Interviewer: The target is a phage protein: MKHKLLKIANDLNTLIIYSKENVECSFETGVCEDEVILFFHHYSDEYNTEVKNILFAEYHTSEALHDKFELAKKVIKGECLIDE

The starting binder is a nanobody, numbered sequentially along its chain: QVQLVESGGGLVQAGGSLRLSCAVSGRTFYIVYMGWFRQAPGKEREFVATILTRPGNTLYADSVKGRFTISRDTAKNMVFLQMNSLKIEDTALYYCAVSNADSYSDFIRVSDVDYWGQGTQVTVSS

Structure prediction before any mutation:
């Protein structure tokens, strides 16, 4: 599971760093008691909280992680918001 | 498992203040939203305030904006609700609530909540 999370983090950070879109986002890796969590943050005035998150955790299924990863890619490309 | 214990409720005169506390224990690392809901007699449970654990942004129900403030003590895994300028219509059972936010909602609906506290009563008198 940790290896899959590492690949997601590397792929998303690559997309963020090399994006030609004007998209405001950040990425956070958290570790607590040998458990890994990834947070993708997207900042937009269209959100009531001005930020929304996509969480990737060790307890998520591979299907859930894939769906979350595909959503994050679309957001980084400026194609949608989190919630679409 | 996550456990929530509210405290700080009581009887207060209109215009007064109370501070509610919620101790959060268990597997808290995955908790993304913490918040407060309330239920007045004969009404459905409603959203009051929420705070994201990361990065800490807040959202308030329109009825409490400018009067209530949600905050956290991250070291102690506590969440607070400072209630100022209390009104008779604020009388309700107040619930602490948390979620890992696997839904992409704003954590403002009862269906968004993963864990509830038992509630603490706030009664505002004239």
């Amino acid at each position: 599971m940790k290896h899959k999370l590492l690949k997601i983090a590397n792929d998303l950070n690559t997309l963020i760093i090399y994006s030609k879109e004007n998209v405001e986002c950040s990425f956070e890796t958290g570790v607590c008691e040998d458990e890994v969590i990834l947070f993708f943050h997207h900042y937009s005035d269209e959100y009531n909280t001005e930020v929304k998150n996509i969480l990737f955790a060790e307890y998520h299924t591979s299907e859930a992680l894939h769906d979350k990863f595909e959503l994050a890619k679309k957001v980084i490309k400026g194609e949608c918001l989190i919630d679409e | 498992q996550v456990q929530l214990v509210e405290s700080g409720g009581g009887l207060v005169q209109a215009g007064g203040s109370l501070r509610l506390s919620c101790a959060v224990s268990g597997r808290t690392f995955y908790i993304v939203y913490m918040g407060w809901f309330r239920q007045a007699p004969g009404k459905e449970r409603e959203f009051v305030a929420t705070i994201l654990t990361r990065p800490g942004n807040t959202l308030y129900a329109d009825s409490v904006k400018g009067r209530f403030t949600i905050s956290r003590d991250t070291a102690k895994n506590m969440v607070f609700l400072q209630m100022n300028s209390l009104k008779i219509e604020d009388t309700a059972l107040y619930y602490c609530a948390v979620s890992n936010a696997d839904s992409y909602s704003d954590f403002i609906r009862v269906s968004d909540v993963d864990y509830w506290g038992q509630g603490t009563q706030v009664t505002v008198s004239s």

How does it sit?

Designer: Every structure and binding effect here is computed, not measured. CDR1 lies against target E35, I37 and Y59. CDR2 meets target E28, F39 and the stretch around T49, while CDR3 reaches target K52, H60 and K68.

Interviewer: Is binding predicted to improve with L59Y?

Designer: No, it stays about the same. In CDR2, leucine rests against target N48 and T49. Tyrosine keeps only N48, so the larger ring seems tolerated without adding anything.

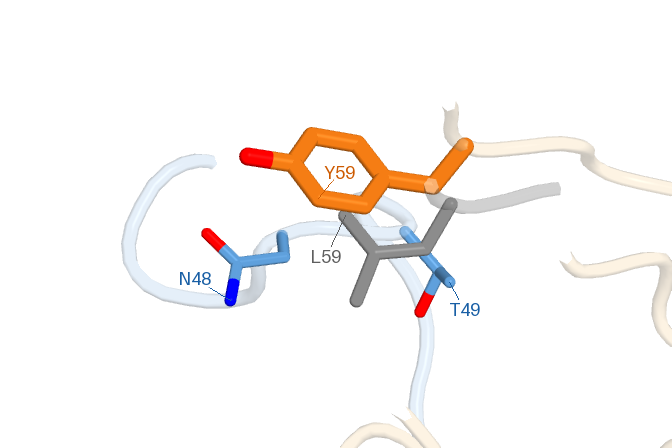
L59Y beside target N48 and T49, with the old side chain gray, the new one orange and target residues blue. Dashes in these pictures mark polar contacts in a single prediction; a bond that most other predictions lack is treated as absent in the text.

Interviewer: True or false: N57L strengthens predicted binding.

Designer: False; it weakens. This CDR2 asparagine hydrogen-bonds to the backbone of target T49. Leucine still touches target V51 but cannot make that bond, a likely cost even though binder Y104 gains contact with target E84.

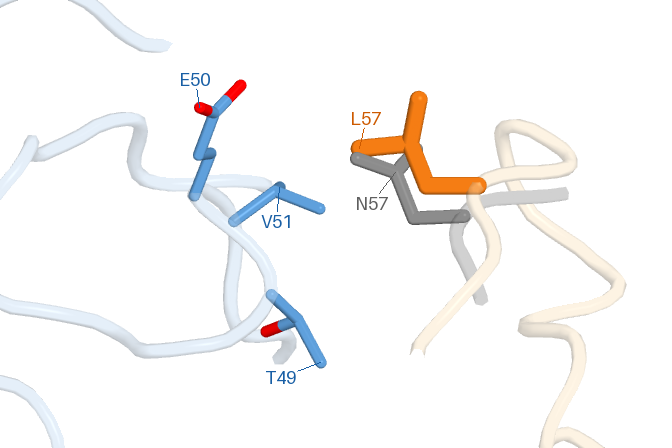
N57L with target T49, E50 and V51.

Interviewer: Does P55V hurt or help?

Designer: It helps greatly in the prediction, making this the best design so far. The CDR2 residue moves from target V51 to H41. Binder R54 loses its backbone hydrogen bond to target N53, while binder V32 settles against target F39 and N53. Removing proline's constraint may let the loops fit the target's strands better.

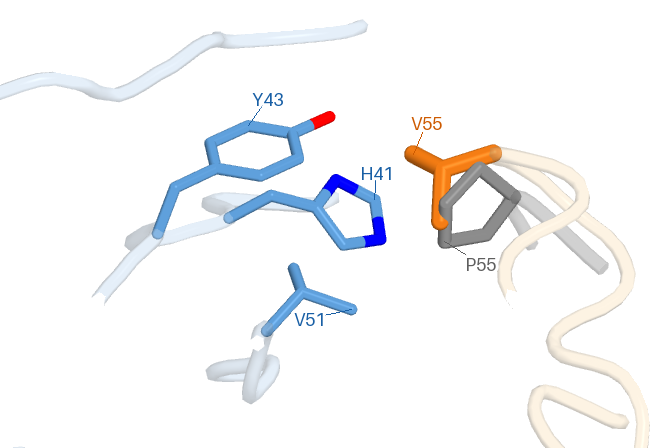
P55V with target H41, Y43 and V51.

Interviewer: Does R54Y make the binder less sticky?

Designer: Yes, it is predicted to. This CDR2 arginine forms a salt bridge with target E28 and lies against F39 and H41. Tyrosine retains only F39, and binder V32 loses its own F39 contact. The positive charge probably matters.

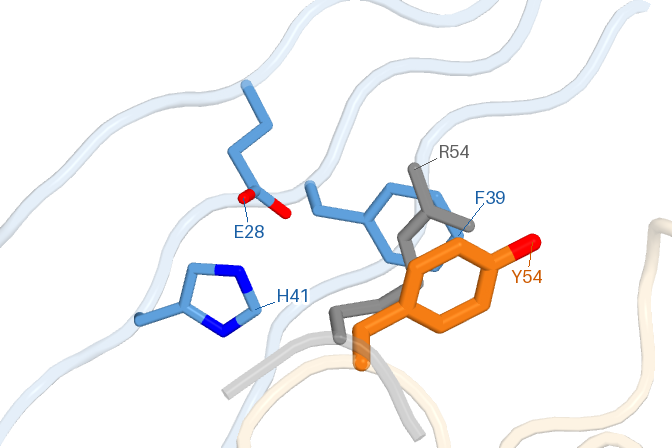
R54Y with target E28, F39 and H41.

Interviewer: Does L59S raise predicted binding?

Designer: No, it lowers it. Serine keeps target N48 and T49 and even hydrogen-bonds to N48, so the contacts don't explain the drop. Since tyrosine is tolerated, bulk may count here.

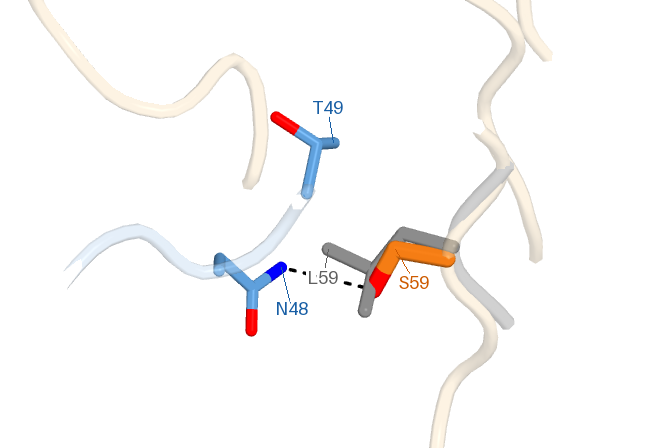
L59S with target N48 and T49.

Interviewer: Does the binder do better with Y33A?

Designer: No, its predicted binding is far worse. This CDR1 tyrosine only grazes target T49 and V51, and alanine makes no lasting contact. Yet binder V32 loses target N53, and binder N100 loses a hydrogen bond to target Y59. The ring may brace the surrounding loops.

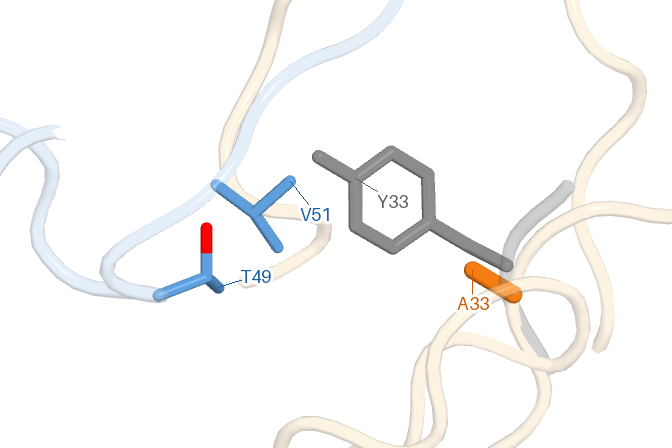
Y33A with target T49 and V51.

Interviewer: True or false: Y30L improves binding.

Designer: False; modelled binding weakens. In CDR1, tyrosine hydrogen-bonds to target E35 and covers I37, A57 and Y59. Leucine keeps I37 and Y59 but gives up the bond and A57, and perhaps fits this patch less well.

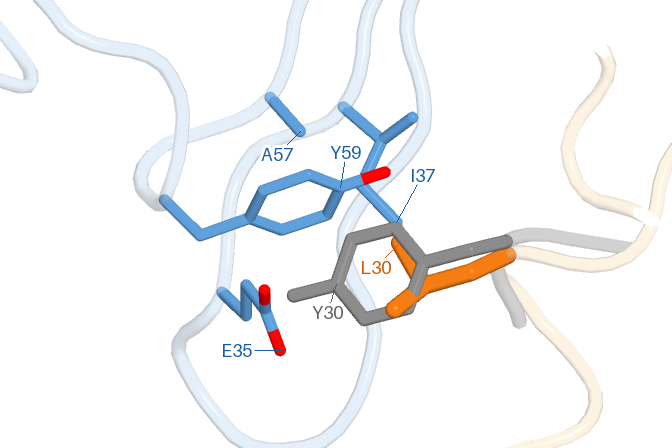
Y30L with target E35, I37, A57 and Y59.

Interviewer: Does F29K help or hurt?

Designer: Neither, by prediction. This CDR1 phenylalanine lies on target G30, V31, C32 and I37. Lysine keeps the latter pair, hydrogen-bonds to C32's backbone and forms salt bridges with target E33 and E35. Binder D102 gains a hydrogen bond to target Y59, but binder R27 loses its E35 bridge. The gains and losses may cancel.

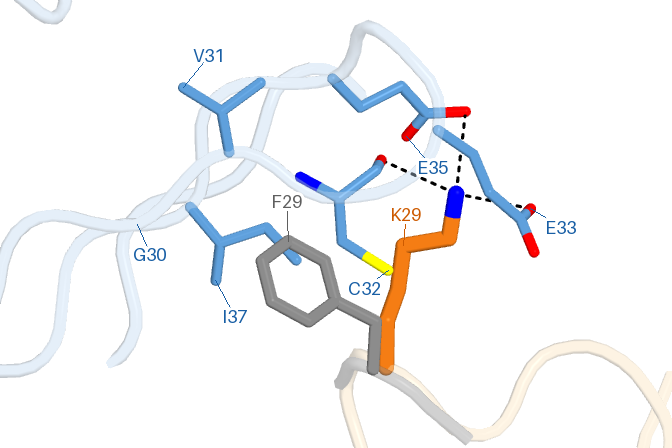
F29K with target G30, V31, C32, E33, E35 and I37.

Interviewer: Is the N100K mutant less sticky?

Designer: No, it is expected to be about as sticky. This CDR3 asparagine's hydrogen bond to target Y59 becomes a packing contact. Binder D102 picks up a hydrogen bond to that tyrosine, possibly compensating.

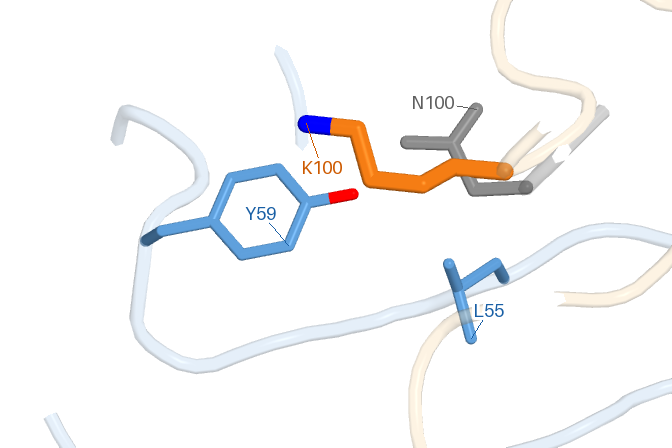
N100K with target L55 and Y59.

Interviewer: Does I108F make it bind better?

Designer: No, predicted binding hardly changes. Isoleucine in CDR3 has no stable contact. Phenylalanine reaches target N48, but a ring against that polar loop residue apparently offers little.

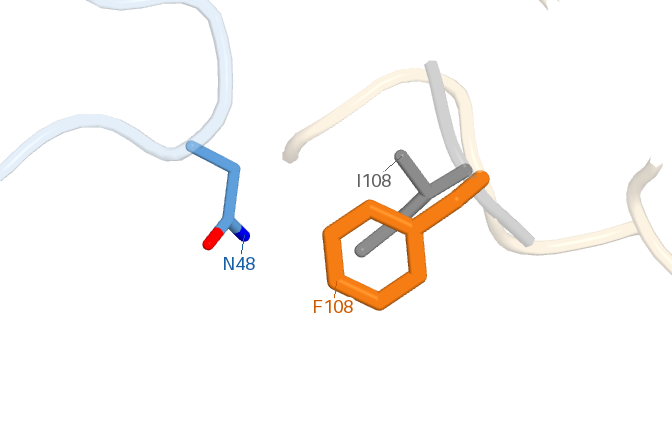
I108F with target N48.

Interviewer: Is binding better with D102Y?

Designer: No, it is predicted to be worse. This CDR3 aspartate hydrogen-bonds to target H60 and pairs with K68 on a helix. Neutral tyrosine merely leans on H60, and losing those polar links probably explains the drop.

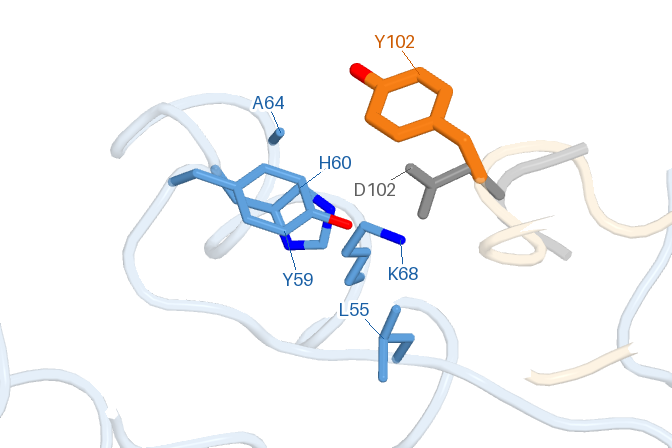
D102Y with target L55, Y59, H60, A64 and K68.

Interviewer: True or false: A101G strengthens binding.

Designer: True, predicted binding improves, and with V55 retained this becomes the best design so far. Alanine has no lasting contact and glycine only brushes target N53, so contacts explain little. Glycine may let CDR3 bend more comfortably.

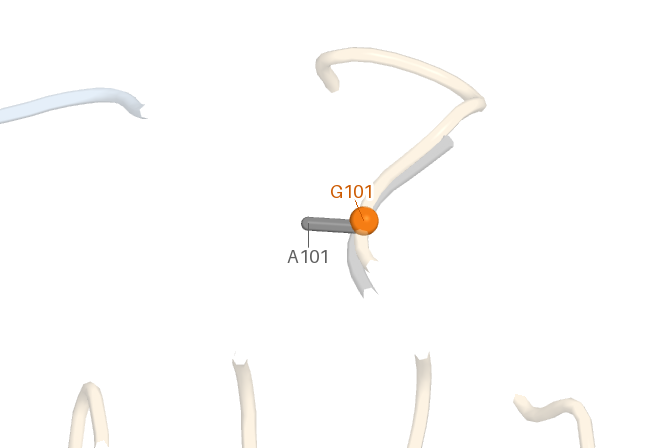
A101G, with no target residue close enough to draw.

Interviewer: Does L52N hurt or help?

Designer: It hurts badly in the prediction. This CDR2 leucine rests on target T49, whereas asparagine touches V51 and hydrogen-bonds to N53. Binder Y30, Y33 and V55 gain contacts with target L55, T49 and Y43 respectively, while binder N100 loses its bond to target Y59. Those gains don't account for the result; possibly a polar group is costly to bury here.

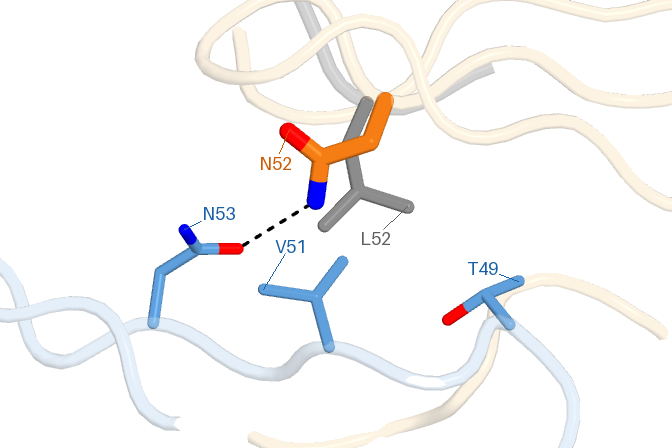
L52N with target T49, V51 and N53.

Interviewer: Does Y30M make it less sticky?

Designer: No, predicted binding is about equal. Like leucine, methionine keeps target I37 and Y59 while losing A57 and the E35 hydrogen bond, so that bond looks dispensable. Its flexibility may suit the patch better than leucine's branching, though this mutant also carries G101.

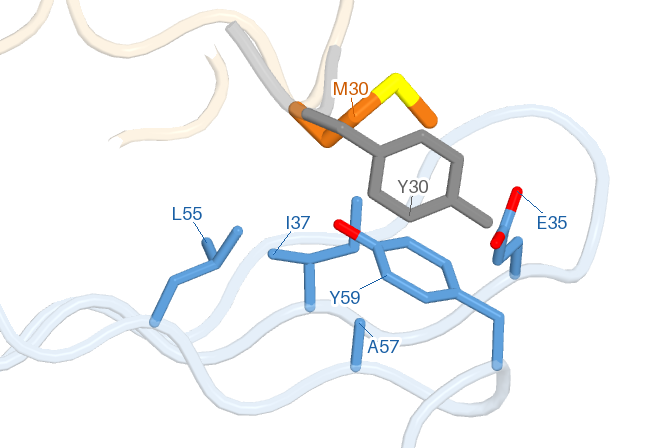
Y30M with target E35, I37, L55, A57 and Y59.

Interviewer: Does D102Y improve binding with G101 in place?

Designer: No, predicted binding is far worse. Again, the links to target H60 and K68 give way to simple contact with H60. Binder Y104 gains target E84, but binder V32 loses target F39 and binder N100 loses its bond to target Y59, suggesting a wider disturbance.

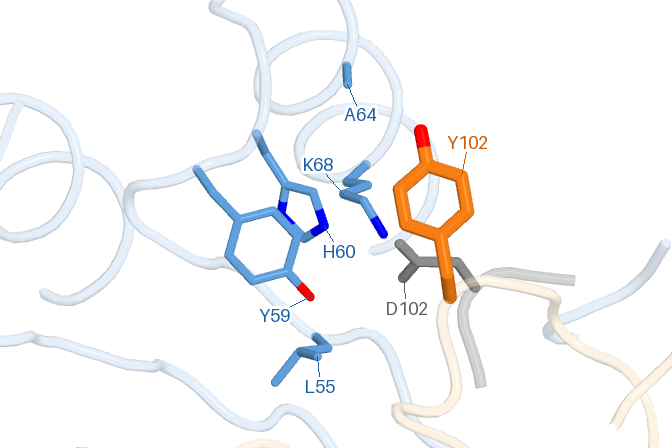
D102Y with target L55, Y59, H60, A64 and K68.

Interviewer: Does it bind better with S103T?

Designer: No, about the same by prediction. Either side chain at this CDR3 position only skims target E84. Binder D106 loses its salt bridge with target K52, apparently at little cost.

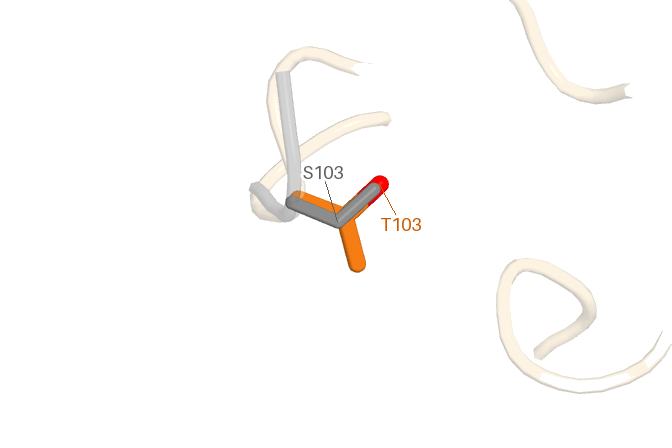
S103T, with no target residue close enough to draw.

Interviewer: Which design is best overall?

Designer: P55V+A101G, predicted to bind far better than the start, with moderate confidence in its modelled interface: QVQLVESGGGLVQAGGSLRLSCAVSGRTFYIVYMGWFRQAPGKEREFVATILTRVGNTLYADSVKGRFTISRDTAKNMVFLQMNSLKIEDTALYYCAVSNGDSYSDFIRVSDVDYWGQGTQVTVSS

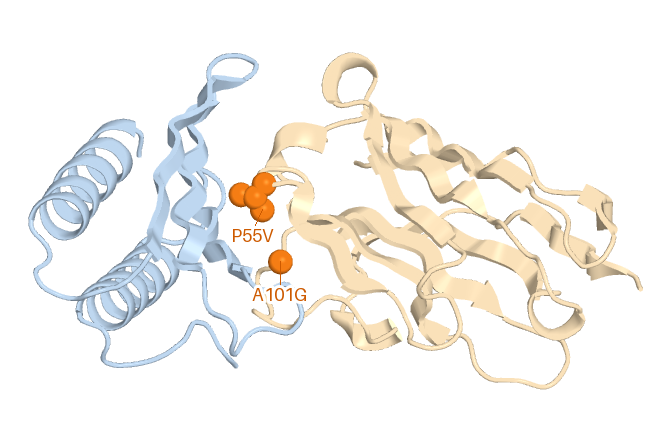
The final complex, with the target pale blue, the binder pale orange and side chains differing from the start as orange spheres.

Interviewer: What does this target want from a binder?

Designer: The predictions favor valine at binder position 55 and glycine at 101, perhaps for loop shape. They favor keeping binder R54 opposite target E28, binder D102 opposite target H60 and K68, and binder N57 against the backbone of target T49.

They also favor the binder's Y33 ring, its hydrophobic L52, a sizeable side chain at 59, and tyrosine or methionine at 30. Binder Y104 lies on target I54, L71, I82 and D83, though no mutant tests it. Binder positions 29, 100, 103 and 108 tolerate the swaps tried.

They disfavor replacing those charged or polar anchors with tyrosine or leucine, shrinking 33 or 59, leucine at 30 and asparagine at 52. An extra contact alone is no reason to expect tighter binding.